Q: The target is a bacterial DsrE/DsrF-like family protein, with this sequence: MKVVVSVTHGTDDPTQATLGVLAAKAAADQGHDVTLWLQGEGAVLANKHVYPHVQGVNMPAMKDAVEALVDKGVPFWVCKACGAARGVTEDNWVSTASYQGMGDFVGAALAADKNIDF

The starting design is a 67-residue minibinder: AGIAAILRSEAVREIIEAALRELRRTGNRTQAVGKAFRLVKRDFPSEPDDTIDEIRRYIFDILQAAA

Here is the predicted structure of the unmutated complex.
Amino acid sequence: MKVVVSVTHGTDDPTQATLGVLAAKAAADQGHDVTLWLQGEGAVLANKHVYPHVQGVNMPAMKDAVEALVDKGVPFWVCKACGAARGVTEDNWVSTASYQGMGDFVGAALAADKNIDF
Amino acid sequence: AGIAAILRSEAVREIIEAALRELRRTGNRTQAVGKAFRLVKRDFPSEPDDTIDEIRRYIFDILQAAA
Repeated sequence: MKVVVSVTHGTDDPTQATLGVLAAKAAADQGHDVTLWLQGEGAVLANKHVYPHVQGVNMPAMKDAVEALVDKGVPFWVCKACGAARGVTEDNWVSTASYQGMGDFVGAALAADKNIDF
Repeated sequence: AGIAAILRSEAVREIIEAALRELRRTGNRTQAVGKAFRLVKRDFPSEPDDTIDEIRRYIFDILQAAA
């Protein structure tokens, strides 16, 4: 199936950020075609200098979850306005990341079989 | 000099072709990219992480354009 997982938290709420990434990982592990949409503070999760330091209470390490998603080929769709404002750029992001607009996100969400929001 | 030679190599070309076959077979871009990414680690196991990331980004961009 096609699944869009949206994550709106990063360092501001490490537990919510981790849960969103874990949901995307679980969907990818089940063989689904997953897109990770990162907006607001969630944009920082694409940054190789940020995500390794995100740690939620009694959560798996964000570093492991993000790297598993990248190893599985999951696109990290970074909201352009959000990412640019937070210094998330091609110089520091994971290899499956790209800037996307709200229109791109809406198109993907409408084409997906399921949308899961965090 | 090293990265340009790697990107032009037969090994990288074969990885891209394997991923394109996977994309045609499954219609699943995530699975196709994931296969390519695993093959990069298999075929370039001694390269630094930054080099692995450059190879992966090159392949990702090609696979996205092939859609």

How does it sit on the target?

A: All structures and binding effects here are computed, and only experiments could confirm them. The binder uses its third and fourth helices and a loop. In that loop, N28 hydrogen-bonds to the backbone of target G31 and rests against target D33. On helix 3, T30 hydrogen-bonds to target D33 and the backbone of target V34, V33 covers target G73, and F37 lies against target V70 and T96.

On helix 4, D53 and R56 form salt bridges with target K48 and D71, respectively. Binder R57 meets target S95 and A97, while binder F60 leans on target P75 and T96.

Q: What happens with the binder mutations E22D and N28R?

A: Predicted affinity rises. Position 22, on helix 2, has no lasting contact with either side chain. Arginine at 28 gives up the loop's contacts with target G31 and D33, although binder Q31 takes over the bond to that glycine's backbone. Binder F37 and D53 also reach target S95. These rearrangements may compensate, but neither mutation is isolated. This variant becomes the template, the design that further mutations build on.

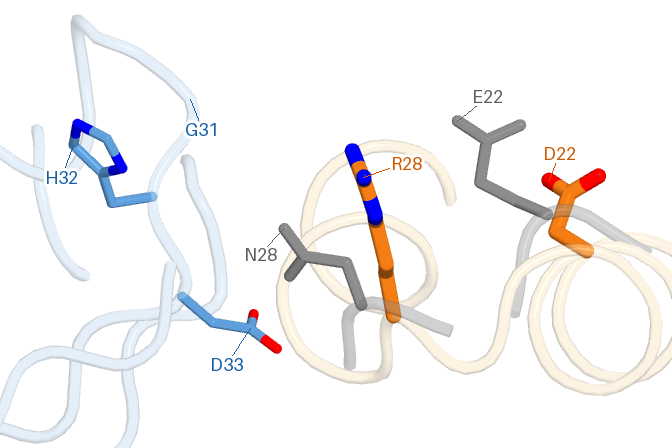
Binder mutations N28R and E22D are shown with target G31, H32 and D33, with old side chains gray, new ones orange and target residues blue. In every panel, a dashed line is a polar contact in that particular model; the text follows the consensus of the predictions, so the two can differ.

Q: And reverting with R28N, together with A67P?

A: Predicted affinity rises again, making this the template. N28 recovers its contacts with target G31 and D33, and binder T30 regains a bond to the backbone of target V34. The terminal residue 67 has no stable contact before or after. Only E22D and A67P now differ from the start, so direct contacts don't explain the net gain.

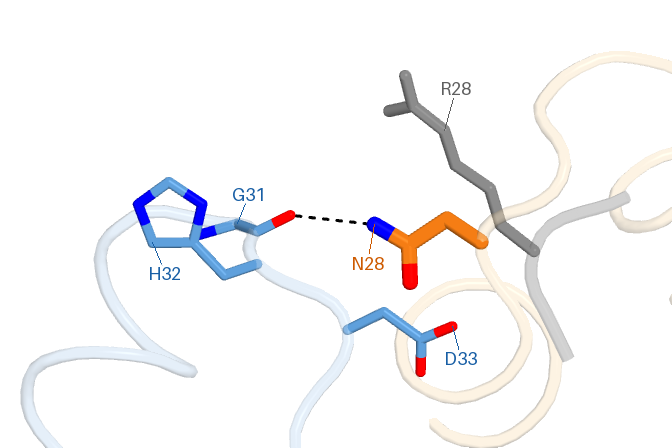
R28N appears beside target G31, H32 and D33.

Q: What about F37Y and F60Y?

A: They lower predicted affinity, and the template stays. Each adds a hydroxyl to an interface ring. Y37 hydrogen-bonds to target S95 but leaves target D71 and G73, while Y60 bonds to the backbone of target T96 but leaves target P75. Binder N28 also loses its contacts, so the new bonds may not repay the disturbed fit.

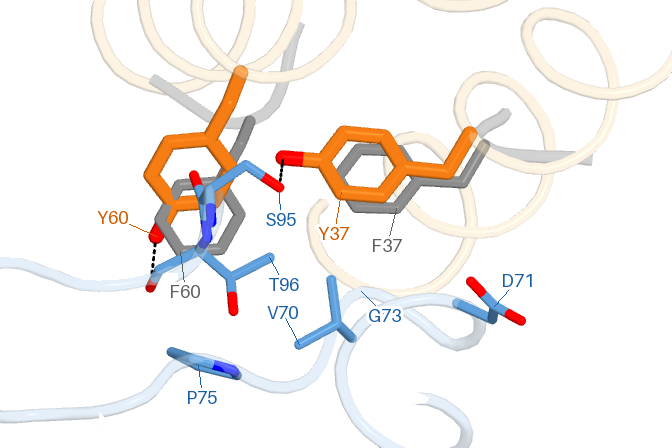
F37Y and F60Y are drawn with target V70, D71, G73, P75, S95 and T96.

Q: How do V33I and F60S fare?

A: Predicted affinity rises sharply. Isoleucine still covers target G73, with an extra carbon to lay against a residue that has no side chain. Serine keeps the contact with target T96 but releases target P75. Binder Q64 now rests on that proline and hydrogen-bonds to target W77, and binder R57 trades a backbone bond with target S95 for one with target E90. Removing the ring plausibly lets helix 4 settle better, though the credit cannot be divided. Both mutations join the template.

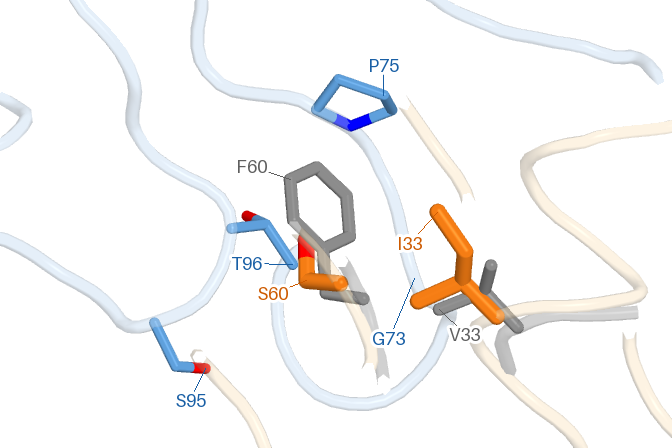
F60S and V33I are shown with target G73, P75, S95 and T96.

Q: What do I33L and D53R do to that template?

A: They bring a large fall in predicted affinity. Leucine still touches target G73, but arginine at 53 replaces the salt bridge to target K48 with a nearby positive charge. Repulsion is a likely cause, although leucine's different branching may contribute.

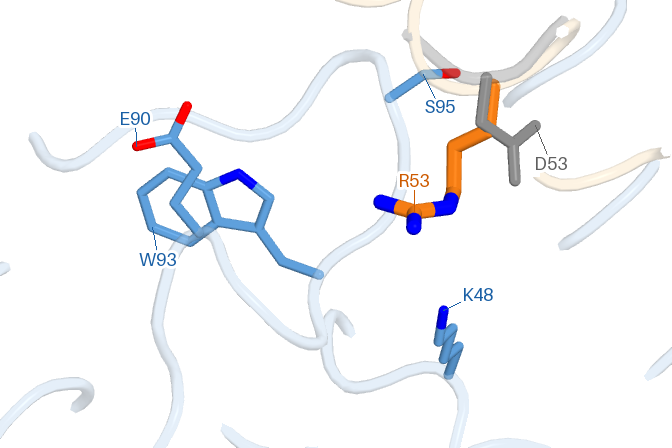
D53R appears with target K48, E90, W93 and S95.

Q: And N28Y with D53Y?

A: Predicted affinity falls. Y28 stays against target D33, but its hydrogen bond moves from the backbone of target G31 to that of target M1. Y53 gives up the salt bridge, instead bonding to the backbone of target W93 and lying against target V94 and S95. The new contacts apparently don't make up for the old.

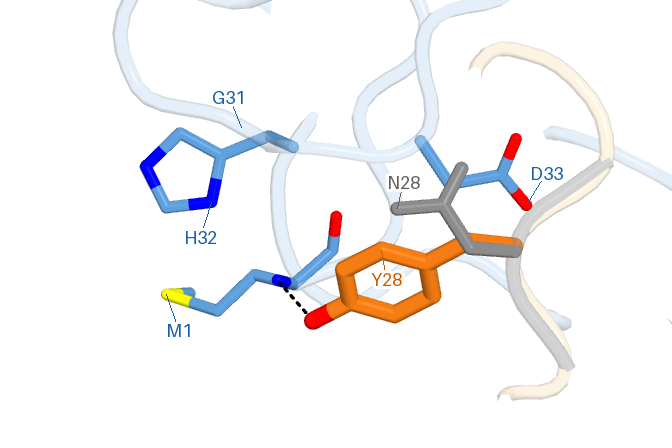
N28Y is drawn with target M1, G31, H32 and D33.

Q: What comes of R56Y and R57E?

A: A steep fall in predicted affinity. The arginines had supplied the salt bridge to target D71 and the bond to the backbone of target E90, and neither replacement holds a lasting contact. The binder shifts position, and its D53 parts from target K48. This suggests that helix 4's charges help set the binder's placement.

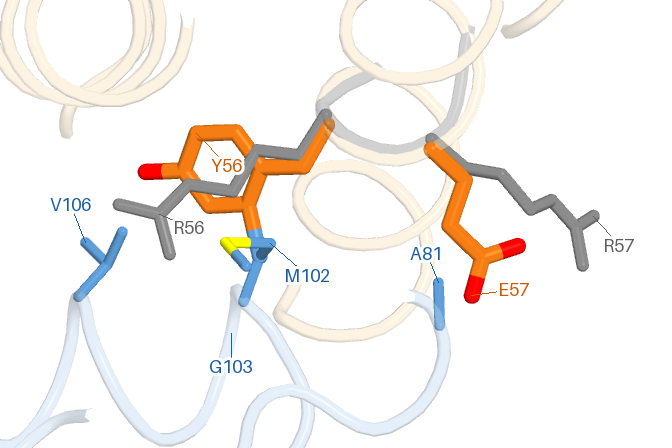
R57E and R56Y are shown with target A81, M102, G103 and V106, with the old binder laid onto the new pose.

Q: What if F37Y is paired with S60V?

A: Predicted affinity falls a long way. The variant cannot be placed reliably on the target, so there are no new contacts to interpret. In the template, F37 and S60 both meet target T96, and enlarging both might crowd it. Tyrosine at 37 has now featured in two losses, though never alone.

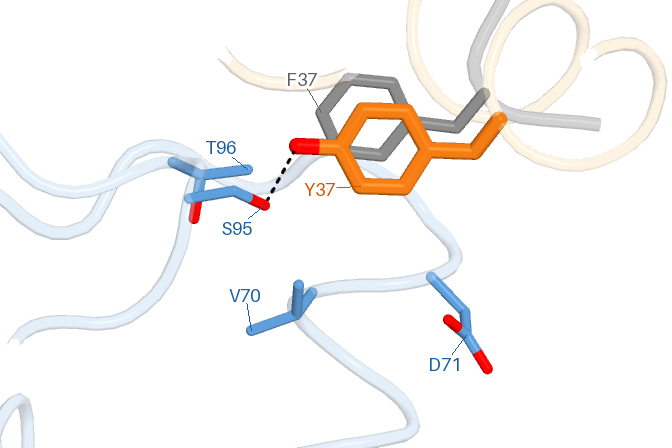
F37Y appears with target V70, D71, S95 and T96.

Q: How about R29N and Q64W?

A: Predicted affinity drops heavily, and the binding arrangement is uncertain. Binder R29 only grazes target D33, whereas Q64 rests on target P75 and hydrogen-bonds to target W77 and the backbone of target T96. Glutamine's amide both donates and accepts hydrogen bonds, which bulky tryptophan cannot reproduce, making Q64W the likelier cause.

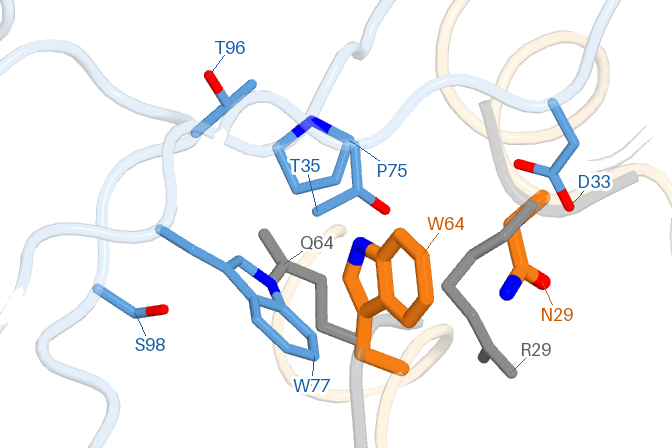
Q64W and R29N are shown with target D33, T35, P75, W77, T96 and S98.

Q: And N28L with I33F?

A: This pair also cuts predicted affinity sharply, leaving no dependable model of the complex. Leucine's side chain cannot make asparagine's bond to target G31, and phenylalanine may be too large for the space over target G73. Both explanations are inferences from the template.

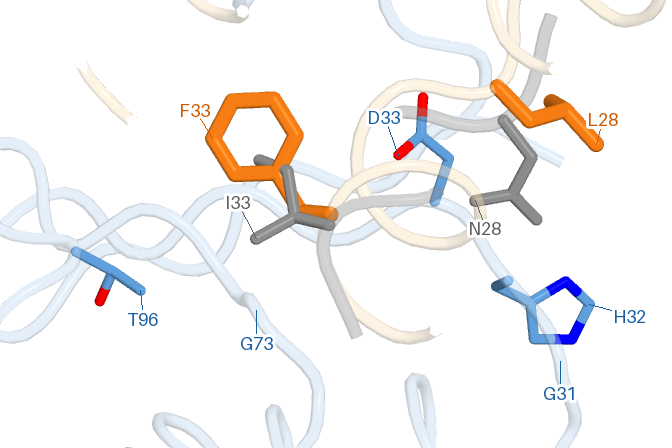
N28L and I33F are drawn with target G31, H32, D33, G73 and T96.

Q: What does N28Y do alongside Q64I?

A: Predicted affinity falls steeply. Y28 again bonds to the backbone of target M1, and binder G27 gains a bond to target K2. Isoleucine at 64 still touches target P75 but loses the bonds to target W77 and T96, suggesting that nonpolar contact alone is insufficient there.

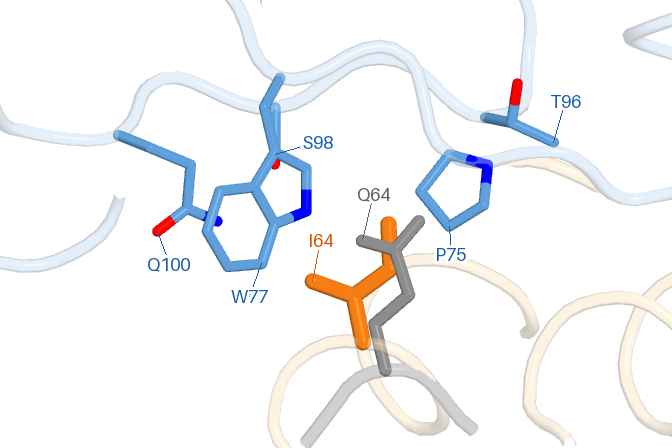
Q64I appears with target P75, W77, T96, S98 and Q100.

Q: What about N28K and R57E?

A: The fall in predicted affinity is large. Lysine at 28 loses the bond to target G31 and only brushes target D33. Glutamate at 57 stays against target S95 and bonds to target W93, but it puts a negative charge near target E90, whose backbone the arginine had bonded. Either change could be costly.

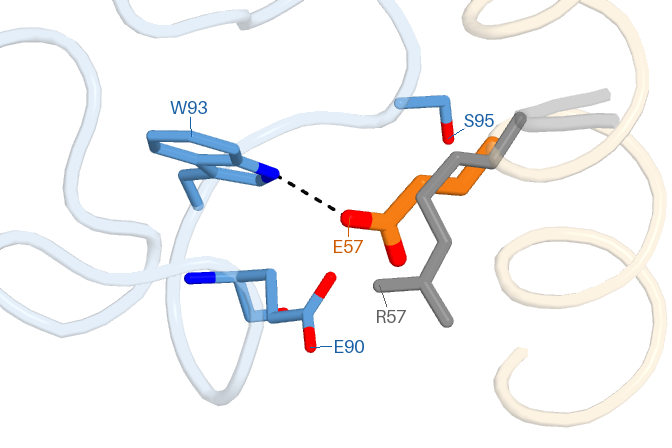
R57E is shown with target E90, W93 and S95.

Q: And N28D with R56F?

A: Predicted affinity falls far below the template's, and where the binder sits is unclear. Aspartate at 28 would bring a negative charge beside target D33, while phenylalanine at 56 cannot form the salt bridge with target D71. Both are plausible liabilities.

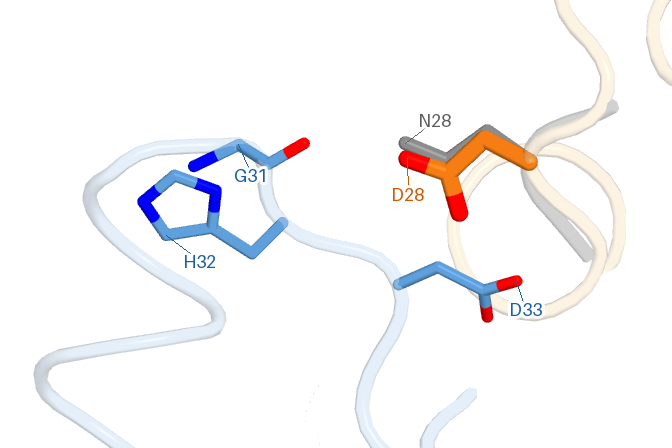
N28D is drawn with target G31, H32 and D33, with the variant laid onto the earlier design's pose.

Q: How do S60F and D61R turn out?

A: They lower predicted affinity greatly. Position 61, previously without a stable partner, gains a salt bridge to target E90. But the restored ring at 60 reclaims target P75, binder Q64 loses that proline and target W77, and binder R57 loses its backbone bond to target E90. This reverses the contacts gained when serine arrived, supporting the idea that a small residue at 60 makes room for its neighbors.

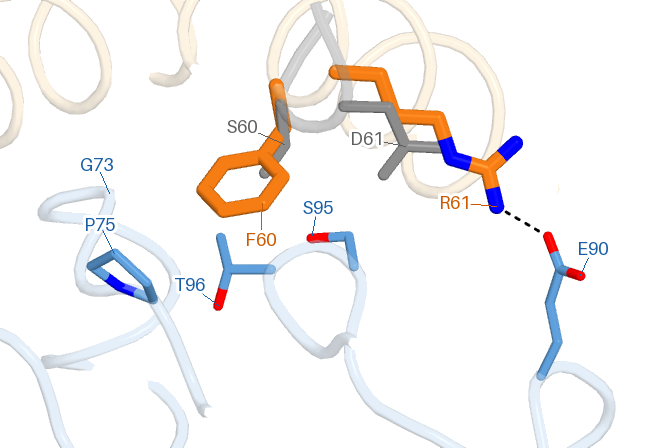
S60F and D61R appear with target G73, P75, E90, S95 and T96.

Q: What is the effect of R42I and Q64R?

A: Predicted affinity drops sharply. Position 42, on helix 3, has no persistent contact either way. Arginine at 64 loses glutamine's contacts and merely skims target A97, S98 and Q100, while binder R57 loses its bond to target E90. The longer side chain seems a poor match for the site.

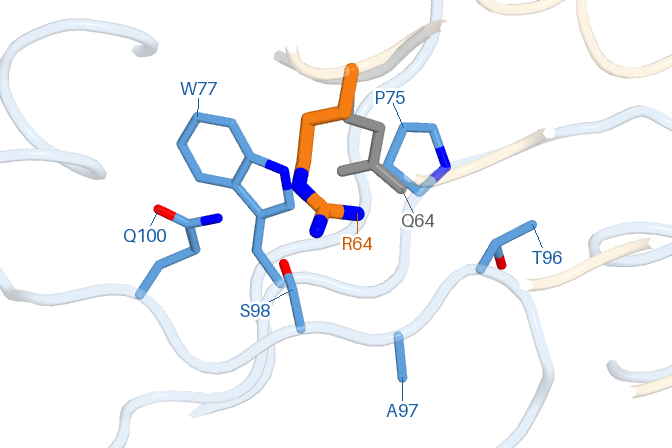
Q64R is shown with target P75, W77, T96, A97, S98 and Q100.

Q: And Q64R with I33V?

A: Again, predicted affinity falls a long way. Valine keeps the contact with target G73. R64 lies against target S98 without glutamine's hydrogen bonds, and binder R57 again lets go of target E90. Similar losses with different partners point toward Q64R, without clearing valine.

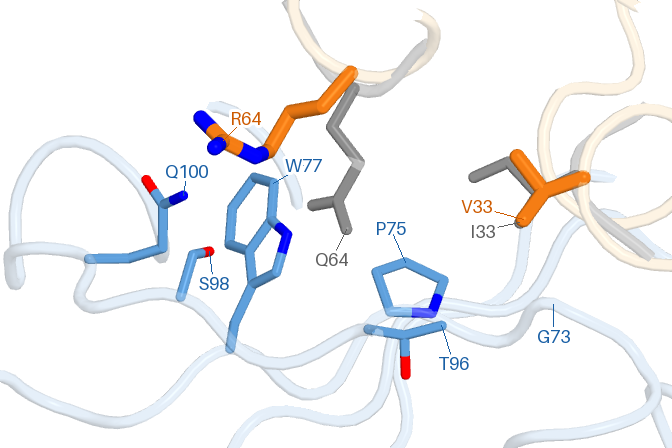
Q64R and I33V are drawn with target G73, P75, W77, T96, S98 and Q100.

Q: What happens with R29F and D53Q?

A: There is a large fall in predicted affinity. F29 bonds to target D33 through its own backbone, where arginine made only glancing contact. Neutral Q53 loses the salt bridge to target K48 and hardly reaches target S95, and binder Q64 loses its bond to target W77. As with arginine and tyrosine at 53, the missing negative charge may be responsible.

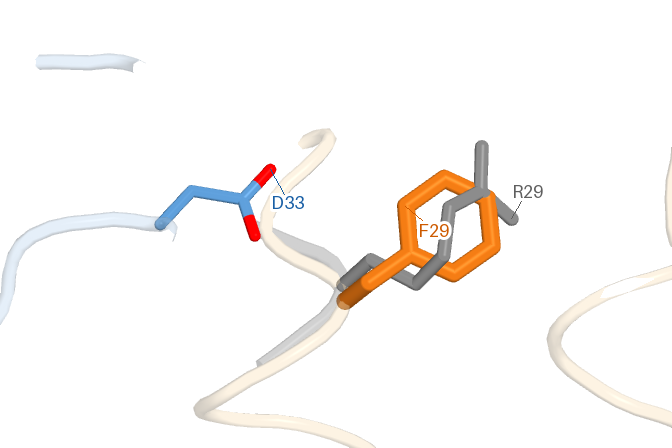
R29F appears beside target D33.

Q: How about I33T and R57K?

A: Predicted affinity falls. Threonine still covers target G73, but is smaller and more polar. Lysine preserves arginine's contacts with target E90 and S95, yet its charge sits close to target K48. Either difference might outweigh the extra contacts that binder F37 and Q64 pick up.

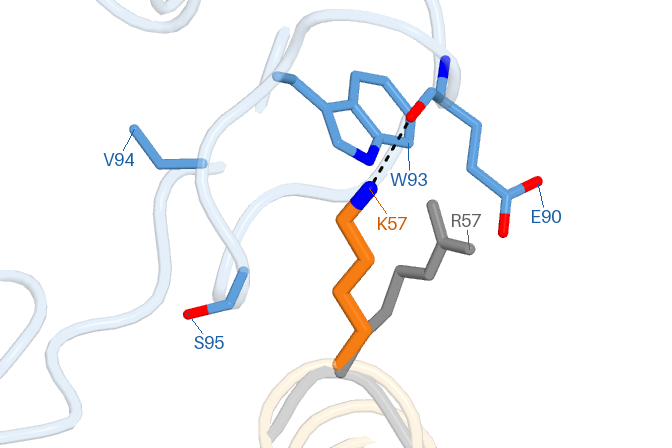
R57K is shown with target E90, W93, V94 and S95.

Q: Which design comes out best overall?

A: The template carrying E22D, V33I, F60S and A67P, whose predicted affinity is far above the start's and whose interface is modelled with confidence. Its sequence is: AGIAAILRSEAVREIIEAALRDLRRTGNRTQAIGKAFRLVKRDFPSEPDDTIDEIRRYISDILQAAP

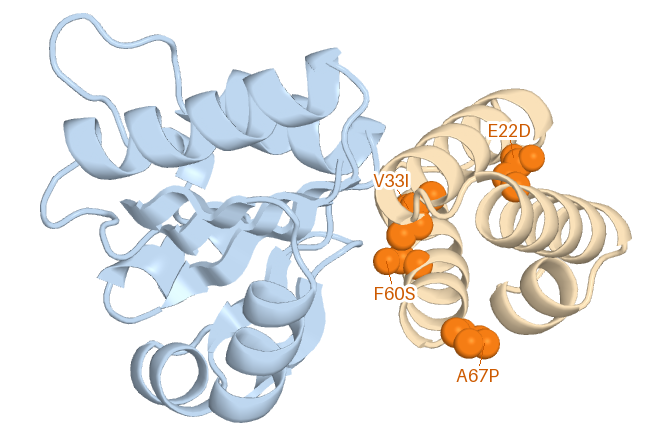
The whole final complex is shown with the target pale blue, the binder pale orange and side chains that differ from the start as orange spheres.

Q: So what does this target want from a binder?

A: Since mutations came in pairs, individual preferences are inferred. In the loop and helix 3, the predictions favor compact polar residues, N28 and T30, bonding to target G31, D33 and V34. Nonpolar residues follow, with I33 over target G73 and F37 against target V70 and T96.

On helix 4, they favor complementary charges, D53 for target K48 and R56 for target D71, plus R57 reaching the backbone of target E90. They also favor a small serine at 60, apparently leaving Q64 room to rest on target P75 and bond to target W77 and T96.

The predictions disfavor like charges near target K48 or E90, removal of either salt bridge, bulk at binder position 60, tyrosine at 37 and the replacements tried for Q64. New contacts generally fail to raise predicted affinity when they displace this network.